The target was the flavodoxin domain of menaquinone-dependent protoporphyrinogen IX oxidase.

Target sequence: MDKVAVVYKSKYGSTERYARWIVEELNADLYEHSQADLKKLLEYSTIIYGGGLYAGGIAGVSLITRNYNILKNKKIIVFTVGLVSTDNKEVFIPVIEKNFPIKEMRDNISFFHFRGGIDYKKLGIIHKTMMAMFKIVLSKRDSNELDLENKEFLATYGKKIDFSDRNTIKPLIQLFRC

Starting minibinder sequence: SSDEWIDALIEPLGKMVLSGPEDEEEGLKEFLKWLAENIDKLAPEEAREIVKKALRRIENHVSPELREMIRKILKALD

Modelled complex:
Amino acid sequence: MDKVAVVYKSKYGSTERYARWIVEELNADLYEHSQADLKKLLEYSTIIYGGGLYAGGIAGVSLITRNYNILKNKKIIVFTVGLVSTDNKEVFIPVIEKNFPIKEMRDNISFFHFRGGIDYKKLGIIHKTMMAMFKIVLSKRDSNELDLENKEFLATYGKKIDFSDRNTIKPLIQLFRC
Amino acid sequence: SSDEWIDALIEPLGKMVLSGPEDEEEGLKEFLKWLAENIDKLAPEEAREIVKKALRRIENHVSPELREMIRKILKALD
């Protein structure tokens, strides 16, 4: 009766992994972002959109925001996947405000934030270069001047890191069991 | 510490690199916009050299739009 779509933008990353975990729990239909247009989304009572974080943006989220007036009577859930710790929810307030500037959107959409992973060997030249610059800049500070996230970046630089945790989807899934 | 350029760069760089590799060019575009608006914060020679070295390494690996942005920033840092 209730049809659920999970749409994600991620080619080989943690966002797809979370999307697939959610699909399994909800028995939902799964779409990569480019395979989902407005006409397809209208078939569903619930839309779950997942995007990777980039510079305070959520990858591909304009599919939801530019169509919000048509989609707003549906249940809409948005999740993000990034490397930033999710223990402090306040770090995501600016991300939500940047990507959903209209208060009605923020009030009516349910948001979740997950940690993903990174494999430095698989990064492209752009990302490798920017991470090398970030390492140089952070290294100009004593370790006791850095916040926890920046210390963690330095400690894990150049490694394969995976913070993905299937258990973190449980609060999202719980929205469907009450 | 004594170098304000370090503190100025930490947040925009962190936003770009800690969000993951899923859309490198959108993340880079946001960082380049910040650089263009904040050139005056990169007055020390060390700051300029770190940024210029990184931008020169990637300028031929990006879209034409981003390459033009990089070249304008490099000129402003010279």

All structures and changes in binding described here were predicted by computation, and none was measured.

The E22D+E30A mutant was predicted to perform on par with the starting design, which remained the current lead. In a binder loop, Glu22 had rested against the target's Ser10 and Gly52 and hydrogen-bonded to its Thr15. The shorter aspartate gave up the Ser10 contact but kept the others, adding hydrogen bonds to the backbone of target Lys11 and Tyr12. In the binder's second helix, alanine only grazed target Ala55, against which Glu30 had packed. Either acid seemed to suit position 22, although opposing effects of the two mutations could not be excluded.

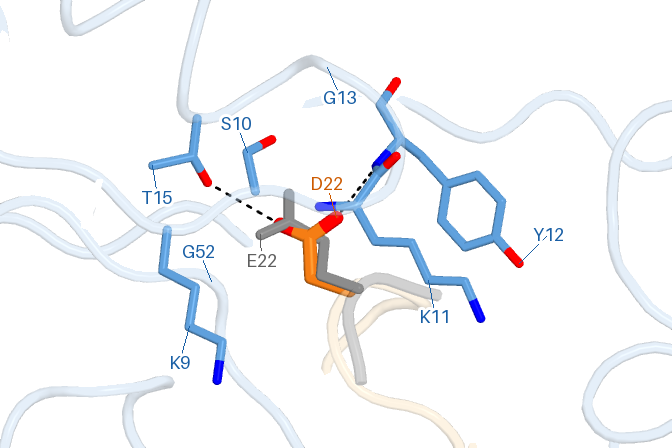
E22D near target Ser10, Lys11, Tyr12, Thr15 and Gly52, with the old side chain in gray, the new one in orange and target residues in blue. In every panel, a dashed line is a polar contact in that particular model; only those that persist from model to model count as bonds in the text.

For I6V+L9M, the predicted result was no change from the current lead. Both positions lay in the binder's first helix. Valine kept the contacts of Ile6 with target Lys140 and Arg141 and also reached Val137, while methionine lay against that same valine as Leu9 had. This stretch of target helix apparently accepted modest differences in hydrophobic shape. Neither mutation was retained.

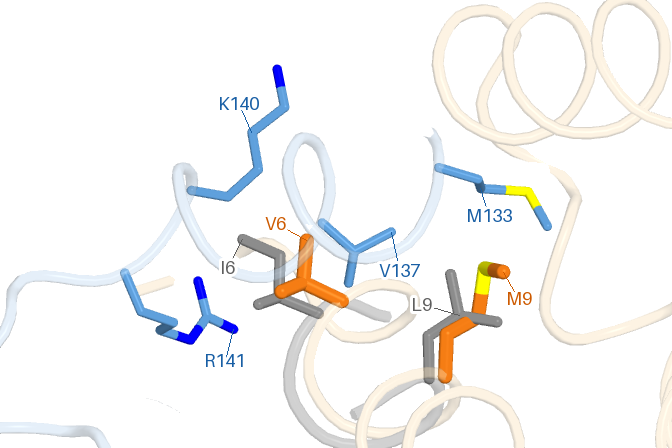
I6V and L9M beside target Met133, Val137, Lys140 and Arg141.

When binding was modelled for E26T+V62I, the result was parity with the current lead. Threonine in the binder's second helix leaned on target Tyr54 as Glu26 had, suggesting that this contact did not need a charge. At loop position 62, isoleucine and valine both met target Ile126. Binder Glu24 picked up hydrogen bonds to target Tyr12 and the Gly124 backbone, but the mutant had no net advantage and was set aside.

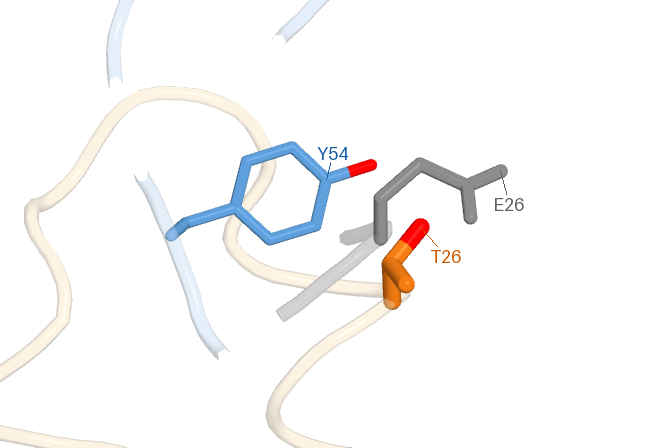
E26T next to target Tyr54.

G20N was predicted to strengthen binding, and this mutant became the current lead. Gly20, in the loop after the binder's first helix, had made only glancing contact with target Leu53, Leu83 and His127. Asn20 formed a main-chain hydrogen bond with target Leu53 and also bonded to the backbone of Val81. Nearby, binder Leu18 shifted from the target's Phe134 and Phe153 toward its Leu83 and Glu149. A small amide is well suited to pairing with exposed peptide groups, and it probably anchored the loop at the target's strands in a way glycine could not.

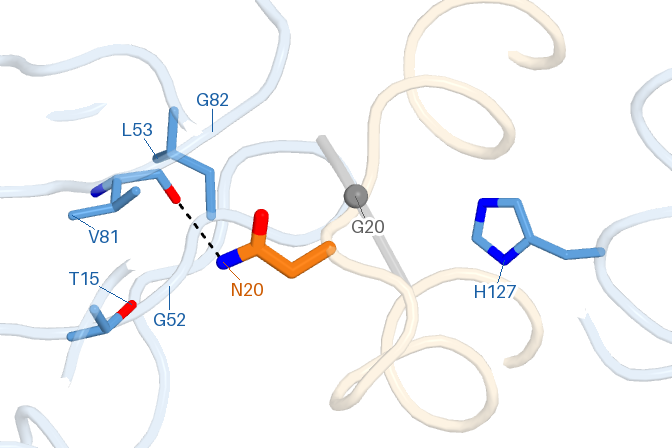
G20N among target Thr15, Gly52, Leu53, Val81, Gly82 and His127.

The binder bearing M16F was expected to hold the target about as well as the current lead. In the first helix, phenylalanine preserved the contact of Met16 with target Met130 and extended to His127. Its neighbor Val17, however, lost its own contact with Met130 and its backbone hydrogen bond to His127. The ring may have redistributed packing more than it added any, and methionine was kept.

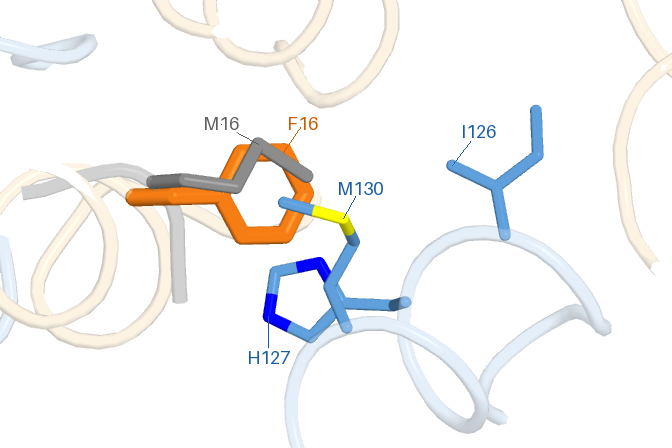
M16F beside target Ile126, His127 and Met130.

Against the target, the G27M mutant performed worse in the prediction than the current lead. Gly27, in the binder's second helix, had just brushed target Tyr54 and Ala55, and methionine found no lasting partner on the target. Contacts also disappeared along the first helix, where binder Lys15, Val17 and Leu18 parted from target Ala55, Phe153 and Leu83, respectively. A plausible reading was that there was no room for a long side chain, so that its bulk disturbed the neighboring fit. Glycine stayed.

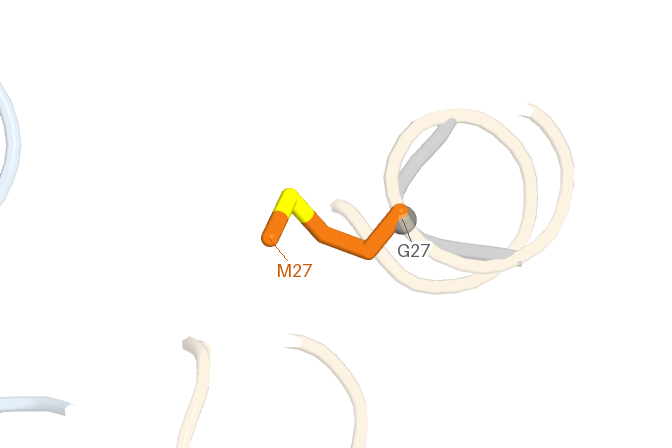
G27M, with the old binder overlaid on the new pose and no target residue near enough to draw.

I10S+N20I was a predicted regression from the current lead and was discarded. Ile10 in the binder's first helix had packed against target Leu138, whereas the small, polar serine only skimmed that hydrophobic surface. In the loop, isoleucine touched target His127 but lost the hydrogen bonds that Asn20 had made to Leu53 and Val81. This agreed with a need for polar anchoring at position 20, though either mutation, or both, could have caused the decline.

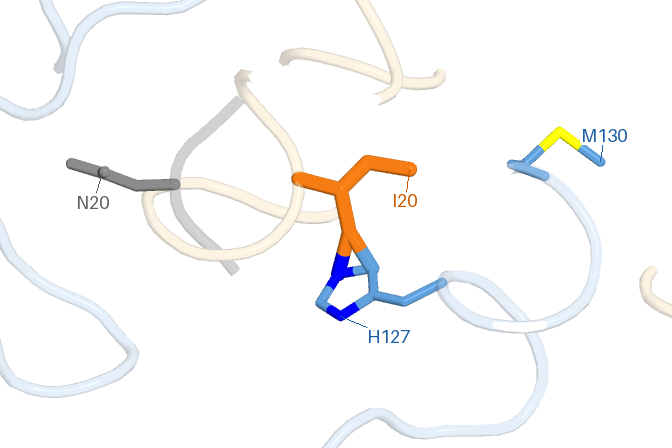
N20I near target His127 and Met130, with the old binder overlaid on the new pose.

Modelling of V17F+R57H gave a loss in binding relative to the current lead, so neither mutation was adopted. Binder Val17 had nestled among target Met130, Met131, Phe134 and Phe153, with its backbone hydrogen-bonded to His127. Phenylalanine kept most of that packing and touched His127, but lost Phe153 and the hydrogen bond. Binder Asn20 also let go of target Val81. In the third helix, histidine retained the contact of Arg57 with target Thr129 and added Ile125. Crowding at position 17 seemed the likelier cause, but the mutations were not tested separately.

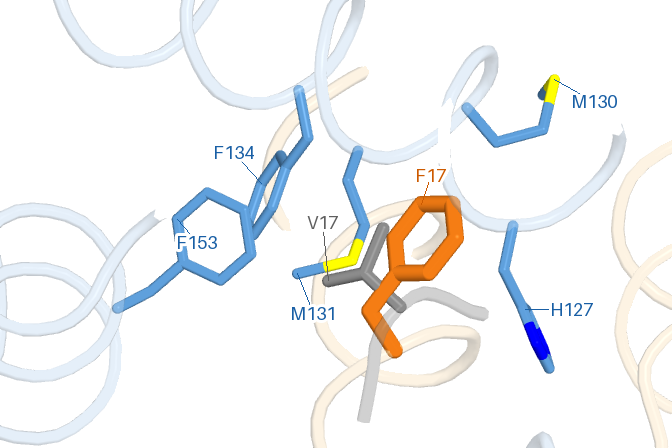
V17F among target His127, Met130, Met131, Phe134 and Phe153.

The predicted effect of D23N was to strengthen binding, and it joined G20N in the current lead. Asp23 in the binder loop had hydrogen-bonded to target Ser10 and packed against Tyr54. Asparagine gave up that bond, kept Tyr54 and reached Gly52. Around it, binder Asn20 also settled against Gly52, while Leu18 and Glu22 gained hydrogen bonds to the backbone of target Leu83 and Lys11, respectively. Removing a charge beside binder Glu22 and Glu24 may have eased repulsion and made the loop less costly to bury.

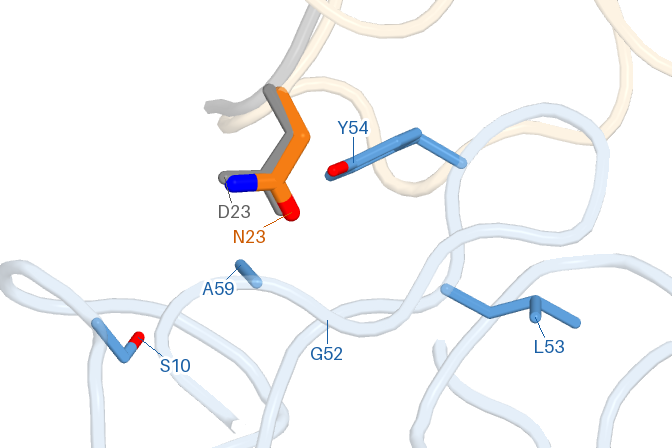
D23N near target Ser10, Gly52, Leu53, Tyr54 and Ala59.

With S1M, the binder was predicted to attach as well as the current lead. Neither serine nor methionine at the binder's amino terminus made sustained contact with the target, so the added hydrophobic surface presumably had nothing to act on. The mutation was not carried forward.

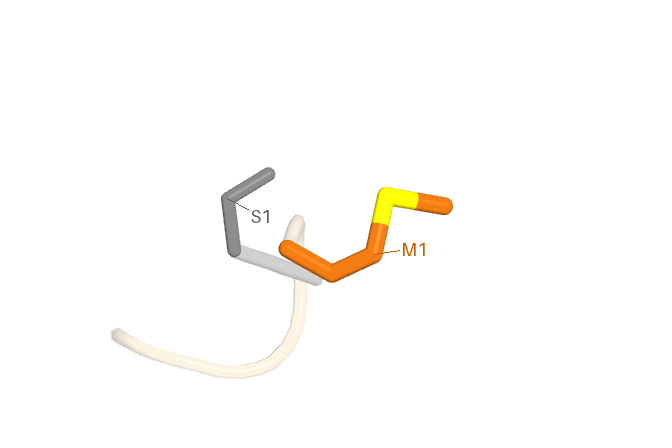
S1M, with no target residue close enough to be shown.

The L18Y mutant performed on par with the current lead in the model. At the end of the binder's first helix, Leu18 had packed against target Leu83, Val84 and Glu149 and shared a main-chain hydrogen bond with Leu83. Tyrosine kept all of this, reached Phe134 and Phe153, and added hydrogen bonds to Asn150 and the backbone of Val84 and Glu149. The site evidently had room for a ring, but the contacts did not explain why a richer interface brought no gain. Leucine was retained.

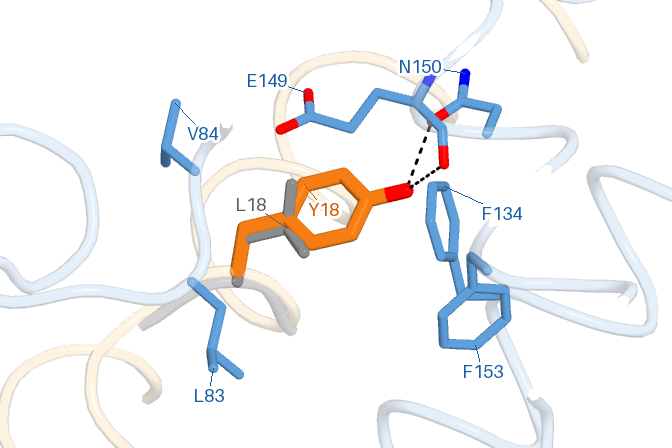
L18Y among target Leu83, Val84, Phe134, Glu149, Asn150 and Phe153.

V17P brought a predicted step back from the current lead and was dropped. Proline preserved the backbone hydrogen bond to target His127 but lost all of valine's packing against Met130, Met131, Phe134 and Phe153. The binder shifted on the target, its Gly14 and Met16 bonding to target Lys11 while its Leu13 and Leu18 lost their links to Val137 and Leu83. Proline lacks the amide hydrogen that a helix normally uses, so it may have distorted the first helix as well as vacating the hydrophobic site.

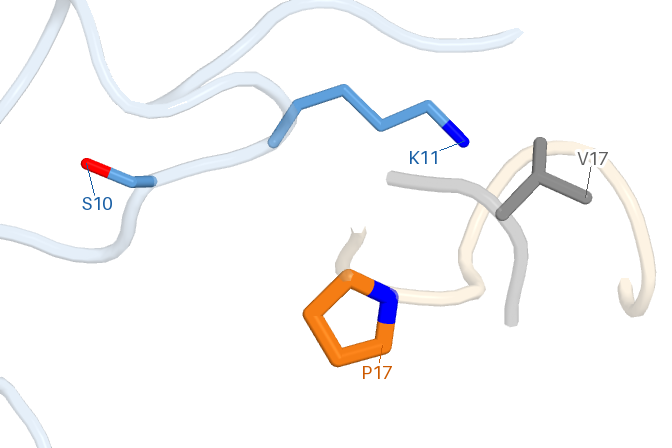
V17P with target Ser10 and Lys11, the old binder being overlaid on the new pose.

For E46K, computed binding was level with that of the current lead. Glu46 in the binder's third helix had formed a salt bridge with target Lys140, and lysine put a like charge in its place. That the reversal was tolerated suggested a weak ion pair, perhaps screened by water, between flexible side chains. Glutamate remained.

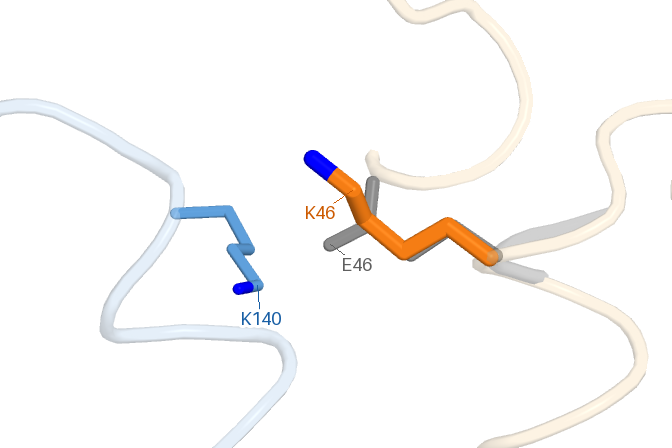
E46K next to target Lys140.

Together, A54M+H61D strengthened predicted binding, and both entered the current lead. Ala54 in the binder's third helix had touched only target Met133, whereas methionine spanned Thr129 and Met133. In the following loop, aspartate lay against target Ile125 as His61 had, and binder Ile58 gained contact with that residue too. A flexible hydrophobic side chain filling space along the target helix offered an attractive explanation, but no mutant separated its contribution from that of Asp61.

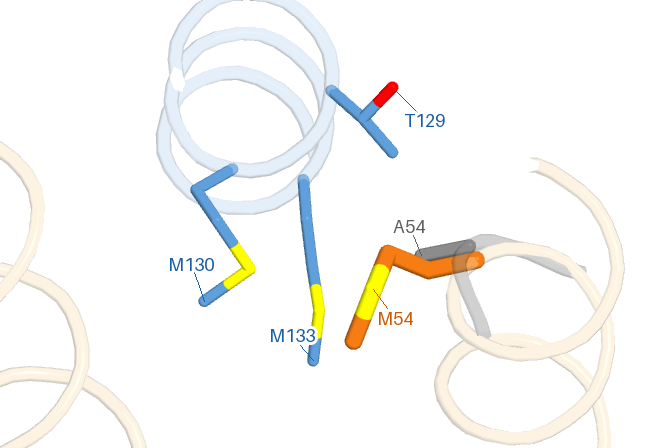
A54M beside target Thr129, Met130 and Met133.

The binder bearing L18Q+E30Q was predicted to hold the target far less well than the current lead and was rejected. Gln18 kept the main-chain bond to target Leu83 and hydrogen-bonded to Glu149, but lost leucine's packing against Leu83 and Val84. Gln30 still rested on target Tyr54 and Ala55, while the salt bridge that Glu30 by then made with target Lys98 became a hydrogen bond. Since tyrosine had been tolerated at position 18, and alanine at position 30 in an earlier double mutant, lost hydrophobic packing at 18 was the stronger suspect. A contribution from the missing charge remained possible.

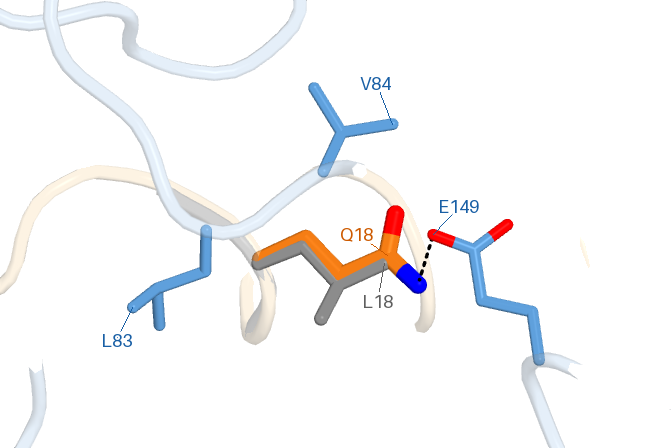
L18Q near target Leu83, Val84 and Glu149.

The best design overall therefore carried G20N+D23N+A54M+H61D. It was predicted to bind far better than the starting design, and its interface was modelled with confidence.

Final sequence: SSDEWIDALIEPLGKMVLSNPENEEEGLKEFLKWLAENIDKLAPEEAREIVKKMLRRIENDVSPELREMIRKILKALD

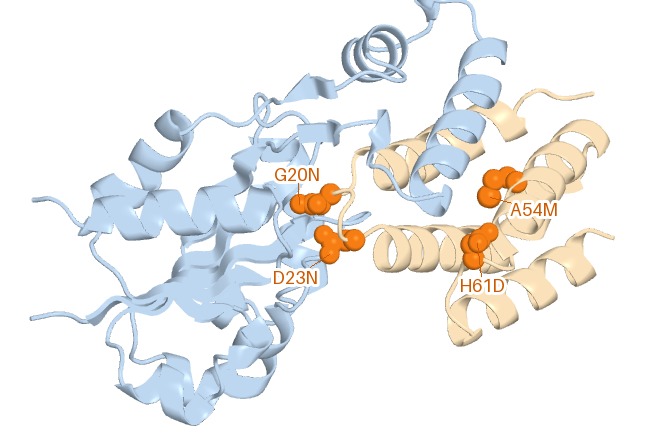
The whole final complex, with the target in pale blue, the binder in pale orange and the side chains that differ from the start as orange spheres.

The predictions favored a binder that combined hydrophobic packing with a polar anchoring loop. In its first helix, Ile10 and Leu13 covered the target surface from Met133 to Leu138, a compact Val17 fitted among target Met130, Met131, Phe134 and Phe153, and leucine or tyrosine at 18 covered target Leu83 and Val84. In the loop, the clearest preferences were for asparagine at 20, bonded to the backbone of target Leu53 and Val81, and for neutral asparagine at 23 against target Tyr54. Binder Met54, lying on target Thr129 and Met133, was favored in combination with Asp61.

Binder positions 1, 6, 9, 16, 22, 26, 46 and 62 tolerated the substitutions tried without predicted benefit. The predictions argued against proline at 17 and a long side chain at 27. Less certainly, because the evidence came from double mutants, they also disfavored serine at 10, an aromatic ring at 17, isoleucine at 20 and glutamine at 18, particularly alongside loss of the charge at 30.